# Mutating a minibinder against a DUF302 domain-containing protein

The target is a DUF302 domain-containing protein from Bacteroidota.

Target sequence: MKAKGVTIRKSKYAVKETIDRLQSFIEQHGATTYARINQQEEVNNTGGHLLPLEFILFGNPAAGGPIMKNNPLVALELPLKVIAWEDYNQKVWLAYNEGNYIEERYALPHQQGSPLYLDHVIDMILND

Starting binder sequence: SKRKKEIEKAIKKFAKELNKIRKKLLKEFKKSSNPTEKEYDEFEDDLDFLIAELLIEFKEALEQ

Modelled complex:
């Protein structure tokens, strides 16, 4: 379960609560939630079975616009996205693309503190 | 299906055994390495991730 340029974090919260905490945090800090998908529900509605898994798509156009101006291909990565899922041992995980990976892949200027770097946000929502 | 439920039961049983080993390894890590809170949490997370991977591989093997 590894992918280049992906950070995976453990959450002590259930999948829904993990994404609820993220959504609340980013909205309190000026971002917009564009989509939230309960993948478990979508698959279960087809008669399939999936353990809890949710997807959230979010961003701040004021921050993201300049980045996409430099390279429109980066719109494949923006708005930002995060997933959370439960494994077969009832542990909950969260994953997102690393900011340095996105910068390198799309030949963007390297910037610490850019909106592409989710590490601090994720640290805040995973701590009590 | 009956086969799917038998596979799910086997996964739960294996997870239970892996969690027994997990507890033992965490106890031994704390004793032997005297880790900081951060080091302990990182080890616990790495171990839980390894268990997640093992359970997926086990499920795939049973489904073949």
């Amino acid at each position: 379960m590894k992918a280049k340029g992906v950070t995976i974090r453990k959450s002590k919260y259930a999948v829904k609560e993990t994404i609820d905490r993220l959504q609340s945090f980013i909205e309190q800090h000026g971002a917009t939630t564009y989509a939230r998908i309960n993948q478990q529900e979508e698959v279960n509605n087809t008669g399939g079975h999936l353990l809890p898994l949710e997807f959230i798509l979010f961003g701040n156009p004021a921050a993201g616009g300049p980045i996409m101006k430099n390279n429109p291909l980066v719109a494949l990565e923006l708005p930002l996205k995060v997933i959370a899922w439960e494994d077969y041992n009832q542990k909950v995980w969260l994953a997102y693309n690393e900011g340095n990976y996105i910068e390198e892949r799309y030949a963007l200027p390297h910037q610490q503190g850019s909106p592409l770097y989710l590490d601090h946000v994720i640290d805040m929502i995973l701590n009590d | 299906s009956k086969r799917k439920k038998e596979i799910e039961k086997a996964i739960k049983k294996f997870a239970k055994e892996l969690n027994k080993i997990r507890k033992k390894l965490l106890k031994e890590f704390k004793k032997s390495s005297n880790p900081t809170e951060k080091e302990y949490d990182e080890f616990e997370d790495d171990l839980d991730f390894l268990i997640a991977e093992l359970l997926i591989e086990f499920k795939e093997a049973l489904e073949q």

All structures and binding outcomes here are computed predictions, not laboratory measurements.

## 1. D48Y and I51N

The pairing of D48Y and I51N in the binder is worth a look, because it is predicted to severely impair binding to the target. In the starting design, D48 on the second helix forms a salt bridge with target K10 and lies against target K10, K91 and W93, all on strands. Nearby, binder I51 rests on N89 in a target loop.

The candidate has no reliable placement, so its new contacts are unknown. Losing a negative charge beside two lysines is a plausible cause, but the polar replacement for I51 may also contribute. The starting design remains the current lead.

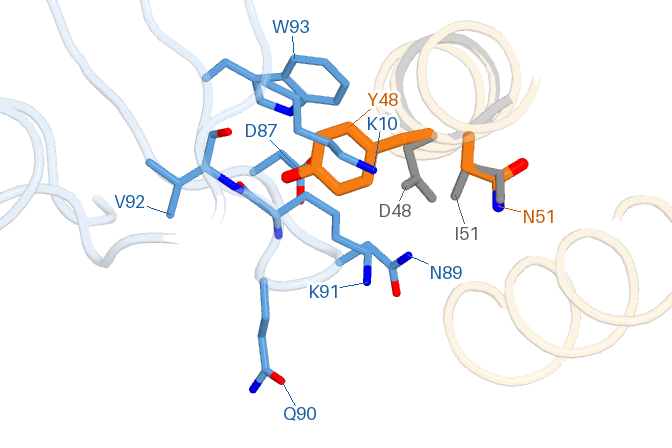
D48Y and I51N laid onto the earlier design's pose near target K10, N89, K91 and W93, with old side chains gray, new ones orange and target residues blue. The close-ups each come from a single predicted structure, whose polar contacts are dashed; the text counts only contacts that most of the models share.

## 2. D45E

D45E probably leaves the binder holding the target about as tightly, according to the prediction. D45, on the second helix, packs against target K10 and forms a salt bridge with it. The longer glutamate keeps the packing and gives up the salt bridge, but it hydrogen-bonds to the K10 backbone and reaches target W93. These gains and losses seem to cancel, and the mutation is not kept.

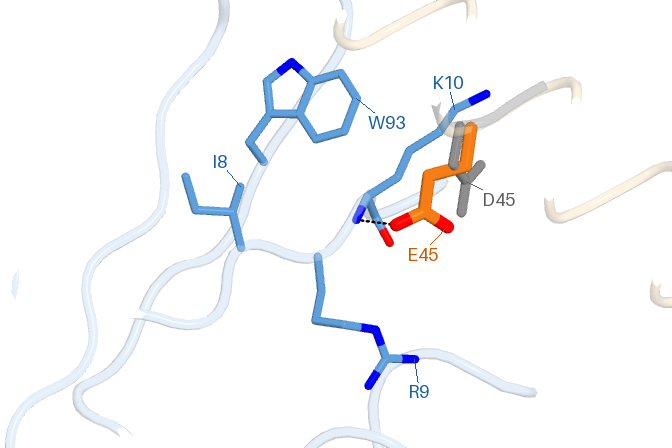
D45E with target I8, R9, K10 and W93.

## 3. R22F

As a variant of the current lead, R22F is predicted to be a far weaker binder of the target. R22, on the first helix, holds its positive charge close to target K10 and K91, so removing it might look like relief from repulsion.

With phenylalanine, however, no dependable binding mode emerges, and the old contacts do not explain why. Arginine might help organize the binder's nearby acidic side chains, or this charged area might need a long polar residue. R22 stays.

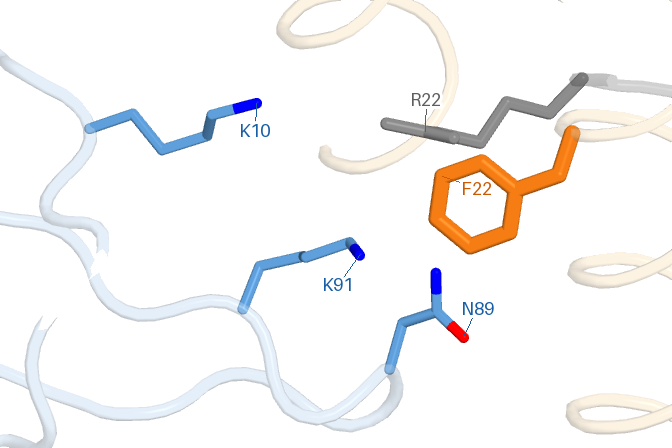
R22F laid onto the earlier design's pose, with target K10, N89 and K91.

## 4. L55F

It would seem that L55F leaves predicted affinity for the target much lower. Binder L55 sits on the second helix against the loop residues Y88 and N89 of the target. Phenylalanine is also hydrophobic, but larger and flatter, and the candidate does not settle into a convincing complex. The fit here may depend on leucine's particular size and shape. The current lead is unchanged.

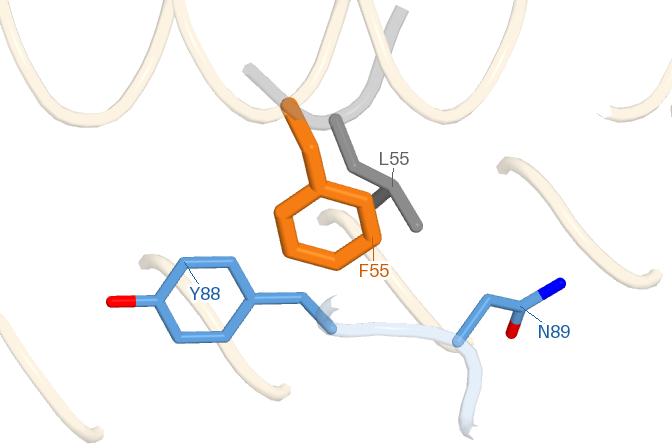
L55F with target Y88 and N89.

## 5. I51D and L55S

Introduced into the current lead, I51D and L55S produce a large predicted loss in binding to the target. These binder positions lie one helical turn apart, with I51 against target N89 and L55 against both Y88 and N89.

Aspartate and serine offer much less nonpolar surface, and both favor helices less. Either effect could explain why the candidate cannot be placed with confidence, though the mutations cannot be judged separately. Both are discarded.

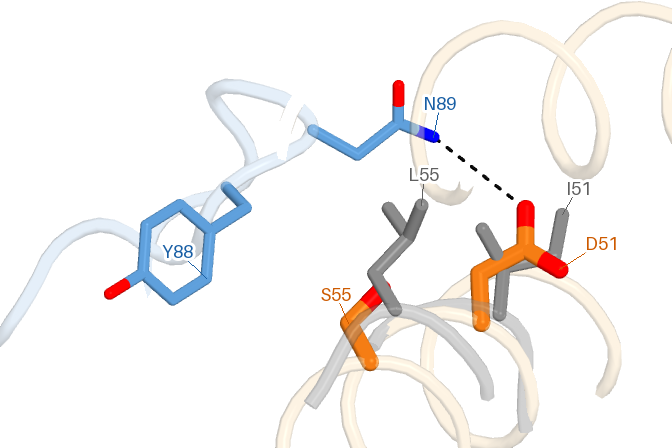
L55S and I51D with target Y88 and N89.

## 6. I11T and D48R

The combination of I11T and D48R is worth a look, because it sharply impairs modelled binding to the target. I11 reaches from the binder's first helix to target Y88, and threonine makes that side chain smaller and more polar. Arginine at 48 reverses the charge that pairs with target K10, close to K91.

No trustworthy arrangement of the complex results. Repulsion from the lysines is a reasonable suspect, although poorer packing on Y88 could add to it. Neither mutation is retained.

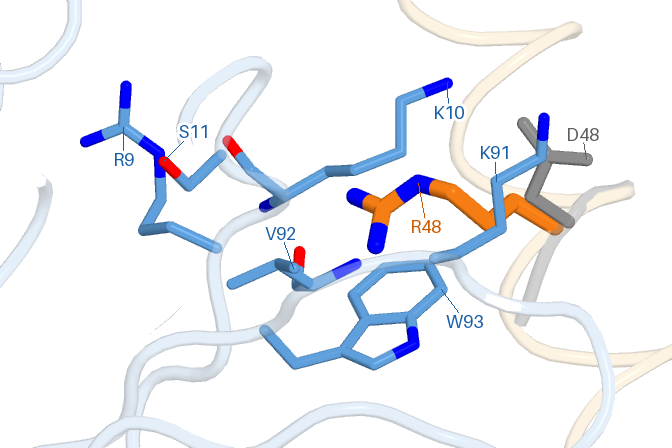
D48R laid onto the earlier design's pose, with target K10, K91 and W93.

## 7. K4Y and L54I

K4Y and L54I together probably leave the binder gripping the target more tightly, the prediction suggests. Near the start of the first helix, K4 lies against H49 in a target loop, and tyrosine keeps that partner. Its ring may offer the histidine a broader, firmer surface than a flexible lysine does.

Position 54, on the second helix, has no consistent target contact as leucine or isoleucine. That makes K4Y the easier explanation, but an indirect effect of L54I remains possible. This candidate, with both mutations, becomes the current lead.

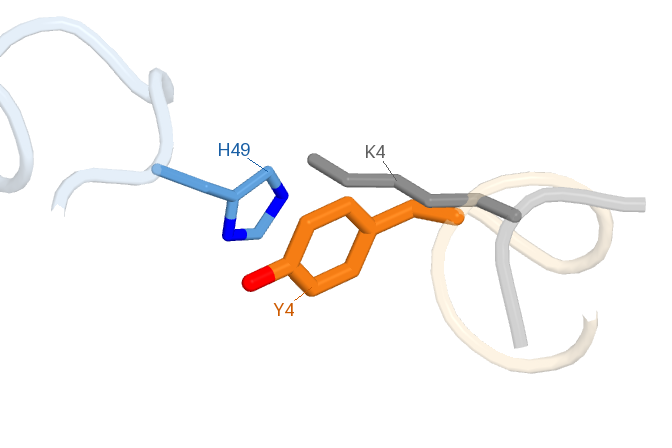
K4Y with target H49.

## 8. D48Y and E53W

As a variant of the current lead, the candidate with D48Y and E53W is expected to be a much weaker binder of the target. Binder D48 supplies its salt bridge to target K10, while E53, farther along the second helix, touches target M1 and hydrogen-bonds to its backbone.

Both carboxylates give way to bulky aromatic rings, and the position of the binder becomes uncertain. Lost polar interactions or crowding at either site could be responsible. The pair is dropped.

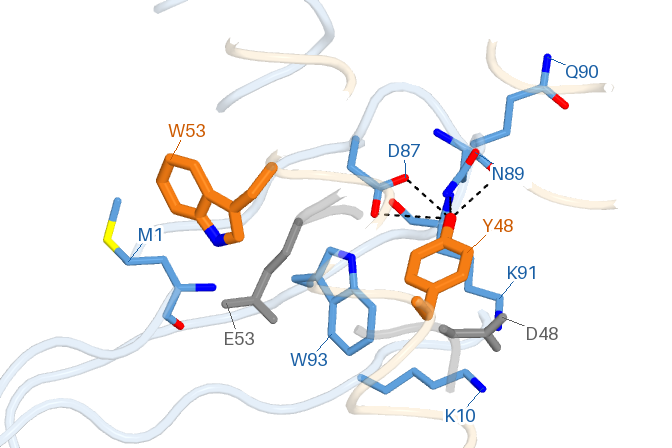
D48Y and E53W with target M1, K10, K91 and W93.

## 9. E53R

It would seem that E53R leaves computed affinity for the target lower. Arginine still lies against target M1, as glutamate does, but the hydrogen bond to the backbone disappears. Glutamate can accept a hydrogen bond, whereas the side chains of arginine and the tryptophan just tried are donors. The position may therefore favor an acceptor, and the current lead keeps E53.

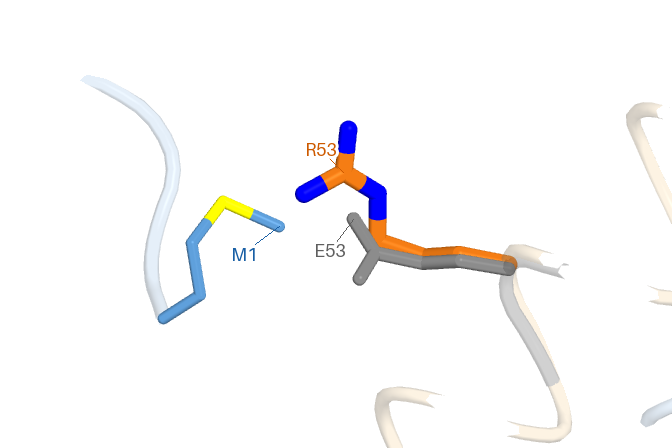
E53R with target M1.

## 10. D48N

Introduced into the current lead, D48N produces a steep loss in predicted binding to the target. Asparagine is nearly the same size and shape as aspartate, so in principle it could still lie against target K91 and W93. Being neutral, it cannot form the salt bridge with target K10.

Even this small change leaves no credible binding mode. Because it is made alone, it is good evidence that the negative charge at 48 matters. D48 is retained.

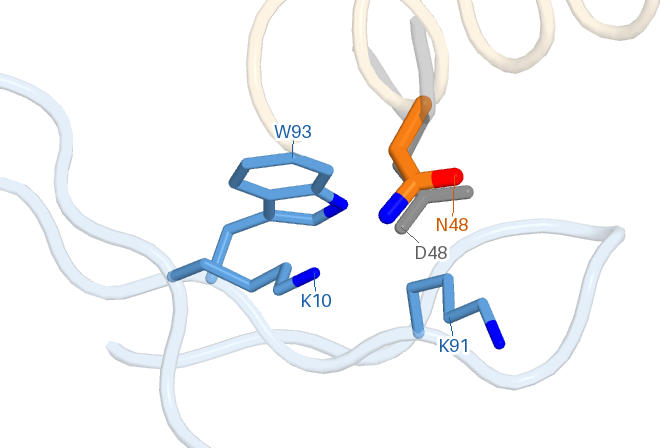
D48N laid onto the earlier design's pose, with target K10, K91 and W93.

## 11. N19S and E44P

N19S with E44P is worth a look, because the pair greatly impairs predicted binding to the target. N19, on the first helix, hydrogen-bonds to target N89, and serine preserves that link. E44 only grazes target K10, and proline makes no lasting contact.

Elsewhere, binder A52 shifts from target D87 to W93, and binder R22 is no longer close to target K91. Proline lacks the backbone hydrogen that a helix needs, so a distorted second helix could explain these shifts, although N19S is not ruled out. The candidate is set aside.

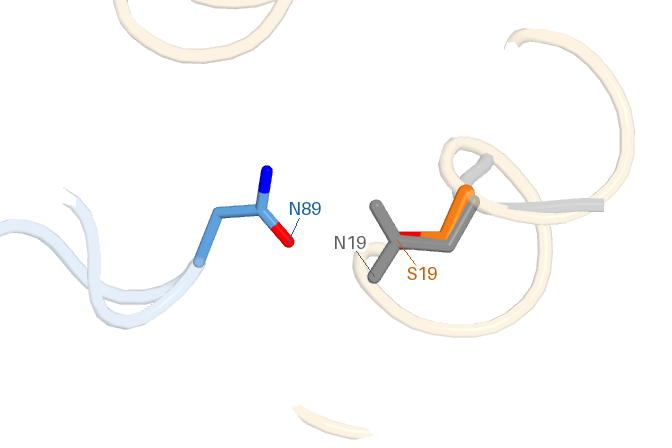
N19S with target N89.

## 12. F49L and K59A

F49L and K59A probably leave the binder more tightly bound to the target, going by the prediction. Both lie on the second helix. F49 covers target M1, I8 and W93, while leucine keeps I8 and W93 but loses M1, as does binder I56. At 59, alanine still touches target Y88, as lysine does.

The contacts alone do not explain the gain. Leucine may fit the hydrophobic patch more comfortably, and alanine may steady the helix while keeping a charge away from the Y88 ring. Credit belongs to the pair, which is carried into the new current lead.

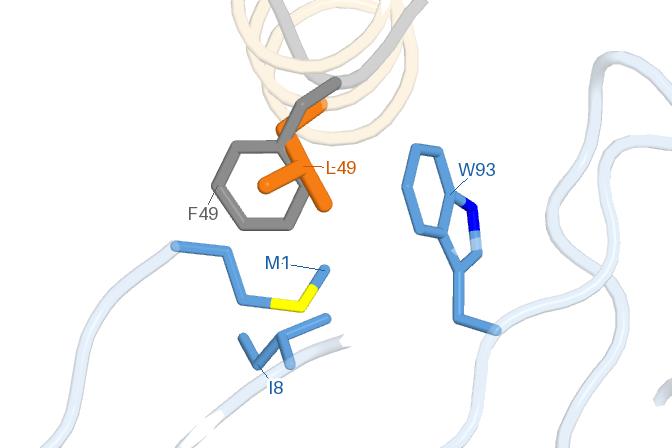
F49L with target M1, I8 and W93.

## 13. R22S and D48E

As a variant of the current lead, the candidate with R22S and D48E is a far poorer predicted binder of the target. Serine removes the binder's positive charge near target K10 and K91. Glutamate keeps the negative charge that pairs with K10, but extends its reach.

The changes look sensible by charge alone, yet no well-defined complex forms. Position 48 may need aspartate's exact length. However, replacing R22 is already costly on its own in candidate 3, so either mutation could be responsible. Neither is kept.

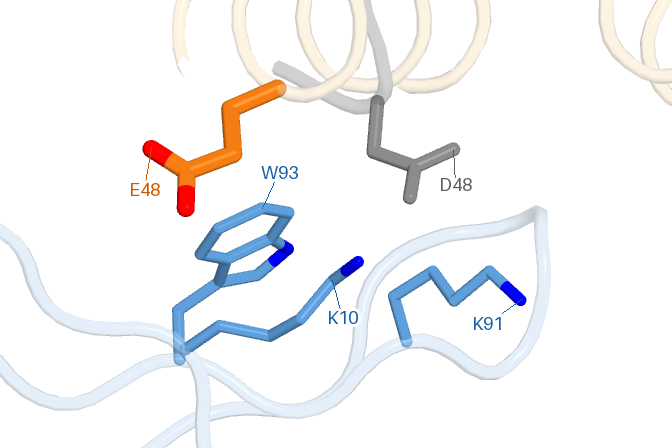
D48E laid onto the earlier design's pose, with target K10, K91 and W93.

## 14. S33N

It would seem that S33N leaves predicted affinity for the target about where it was. This position at the end of the binder's first helix has no regular target contact with either side chain. Exchanging small polar residues away from the interface would be expected to matter little, and S33 stays.

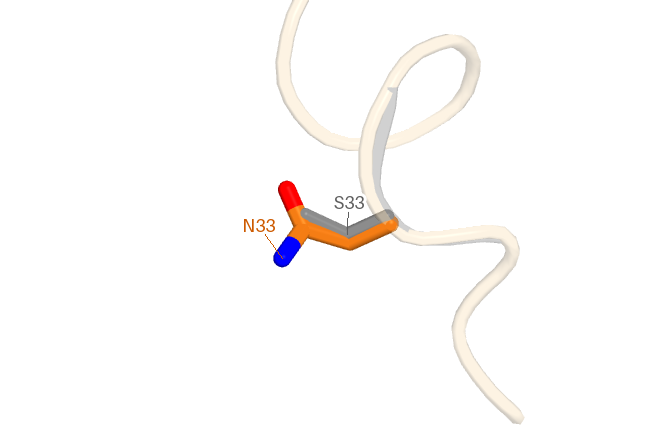
S33N, with no target residue close enough to be drawn.

## 15. N19H and D48H

Introduced into the current lead, N19H and D48H produce a major loss in computed binding to the target. Histidine can form hydrogen bonds, but its ring may not reproduce the one between binder N19 and target N89. At 48, it offers no negative charge to target K10.

The candidate's placement is unreliable. This agrees with the D48N result, while leaving the effect of N19H unknown. The current lead stands.

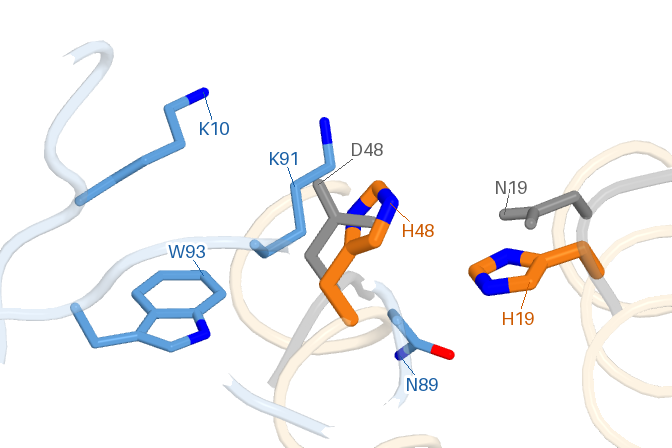
D48H and N19H with target K10, N89, K91 and W93.

## 16. E8M

E8M is worth a look, because it is predicted to improve binding to the target. E8, on the binder's first helix, has no stable target contact, whereas methionine reaches target Y88. It joins binder I11, L55, I56 and A59 around that tyrosine.

A flexible, nonpolar, sulfur-containing side chain suits an aromatic ring, so the added packing is a likely explanation. Here the gain can be assigned to a single mutation, and the candidate becomes the current lead.

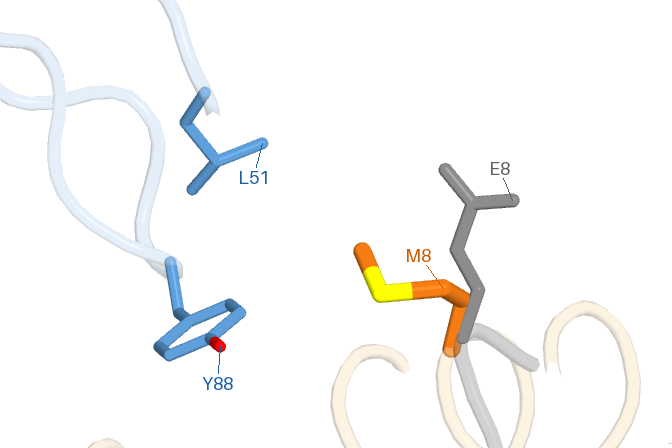
E8M with target L51 and Y88.

## 17. D48T and A52S

D48T and A52S probably leave the binder holding the target far less tightly, as modelled. Threonine at 48 still lies against target K91 and W93 but loses both the packing and the salt bridge with K10. Serine at 52 keeps alanine's contact with target D87 and adds a hydrogen bond. Binder R22 also loses its proximity to target K10.

The new hydrogen bond apparently cannot make up for the lost salt bridge, though A52S is not tested alone. Both mutations are rejected.

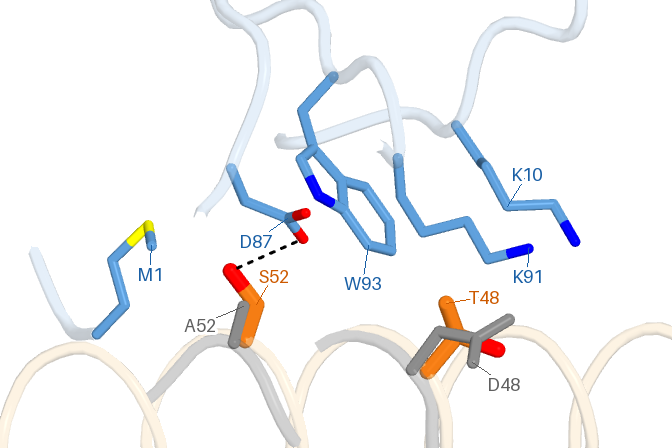
D48T and A52S with target K10, D87, K91 and W93.

## What this target wants from a binder

The best design overall is candidate 16, carrying K4Y, E8M, F49L, L54I and K59A. It is predicted to bind far better than the starting design, with a confidently modelled interface.

Final binder sequence: SKRYKEIMKAIKKFAKELNKIRKKLLKEFKKSSNPTEKEYDEFEDDLDLLIAEILIEFAEALEQ

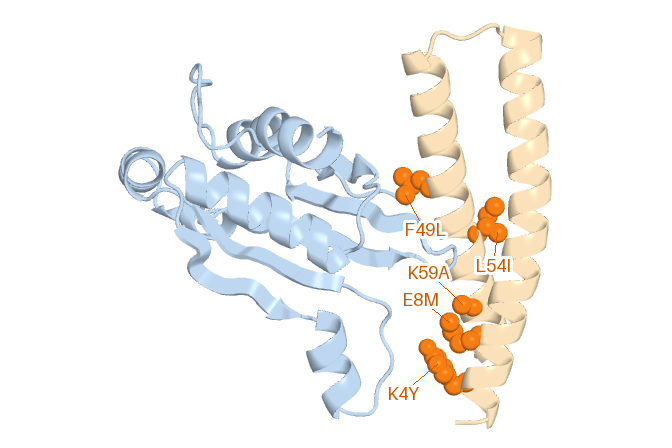
The whole final complex, with the target pale blue, the binder pale orange and side chains that differ from the start shown as orange spheres.

The predictions favor acidic side chains facing target K10. Aspartate at binder position 48 is the clearest requirement, since every candidate that replaces it fares far worse, though only D48N isolates the position. Position 45 accepts aspartate or glutamate. Polar contacts also link binder E53 to the target M1 backbone and binder N19 to target N89.

They also favor nonpolar packing around target Y88, supplied by binder M8, I11, L55, I56 and A59. Binder I51 and L55 cover target N89, and A52 rests on target D87. Binder L49 lies on target I8 and W93, and in the final complex reaches M1 as well, while binder Y4 meets target H49. The support for Y4, L49 and A59 comes only from paired mutations.

The predictions argue against neutralizing binder position 48, or placing arginine at 53 or phenylalanine at 55. Making both 51 and 55 polar and putting proline within the second helix also look risky. Binder R22 is best kept despite its positive neighbors on the target, because an apparent charge conflict does not guarantee that a replacement will help.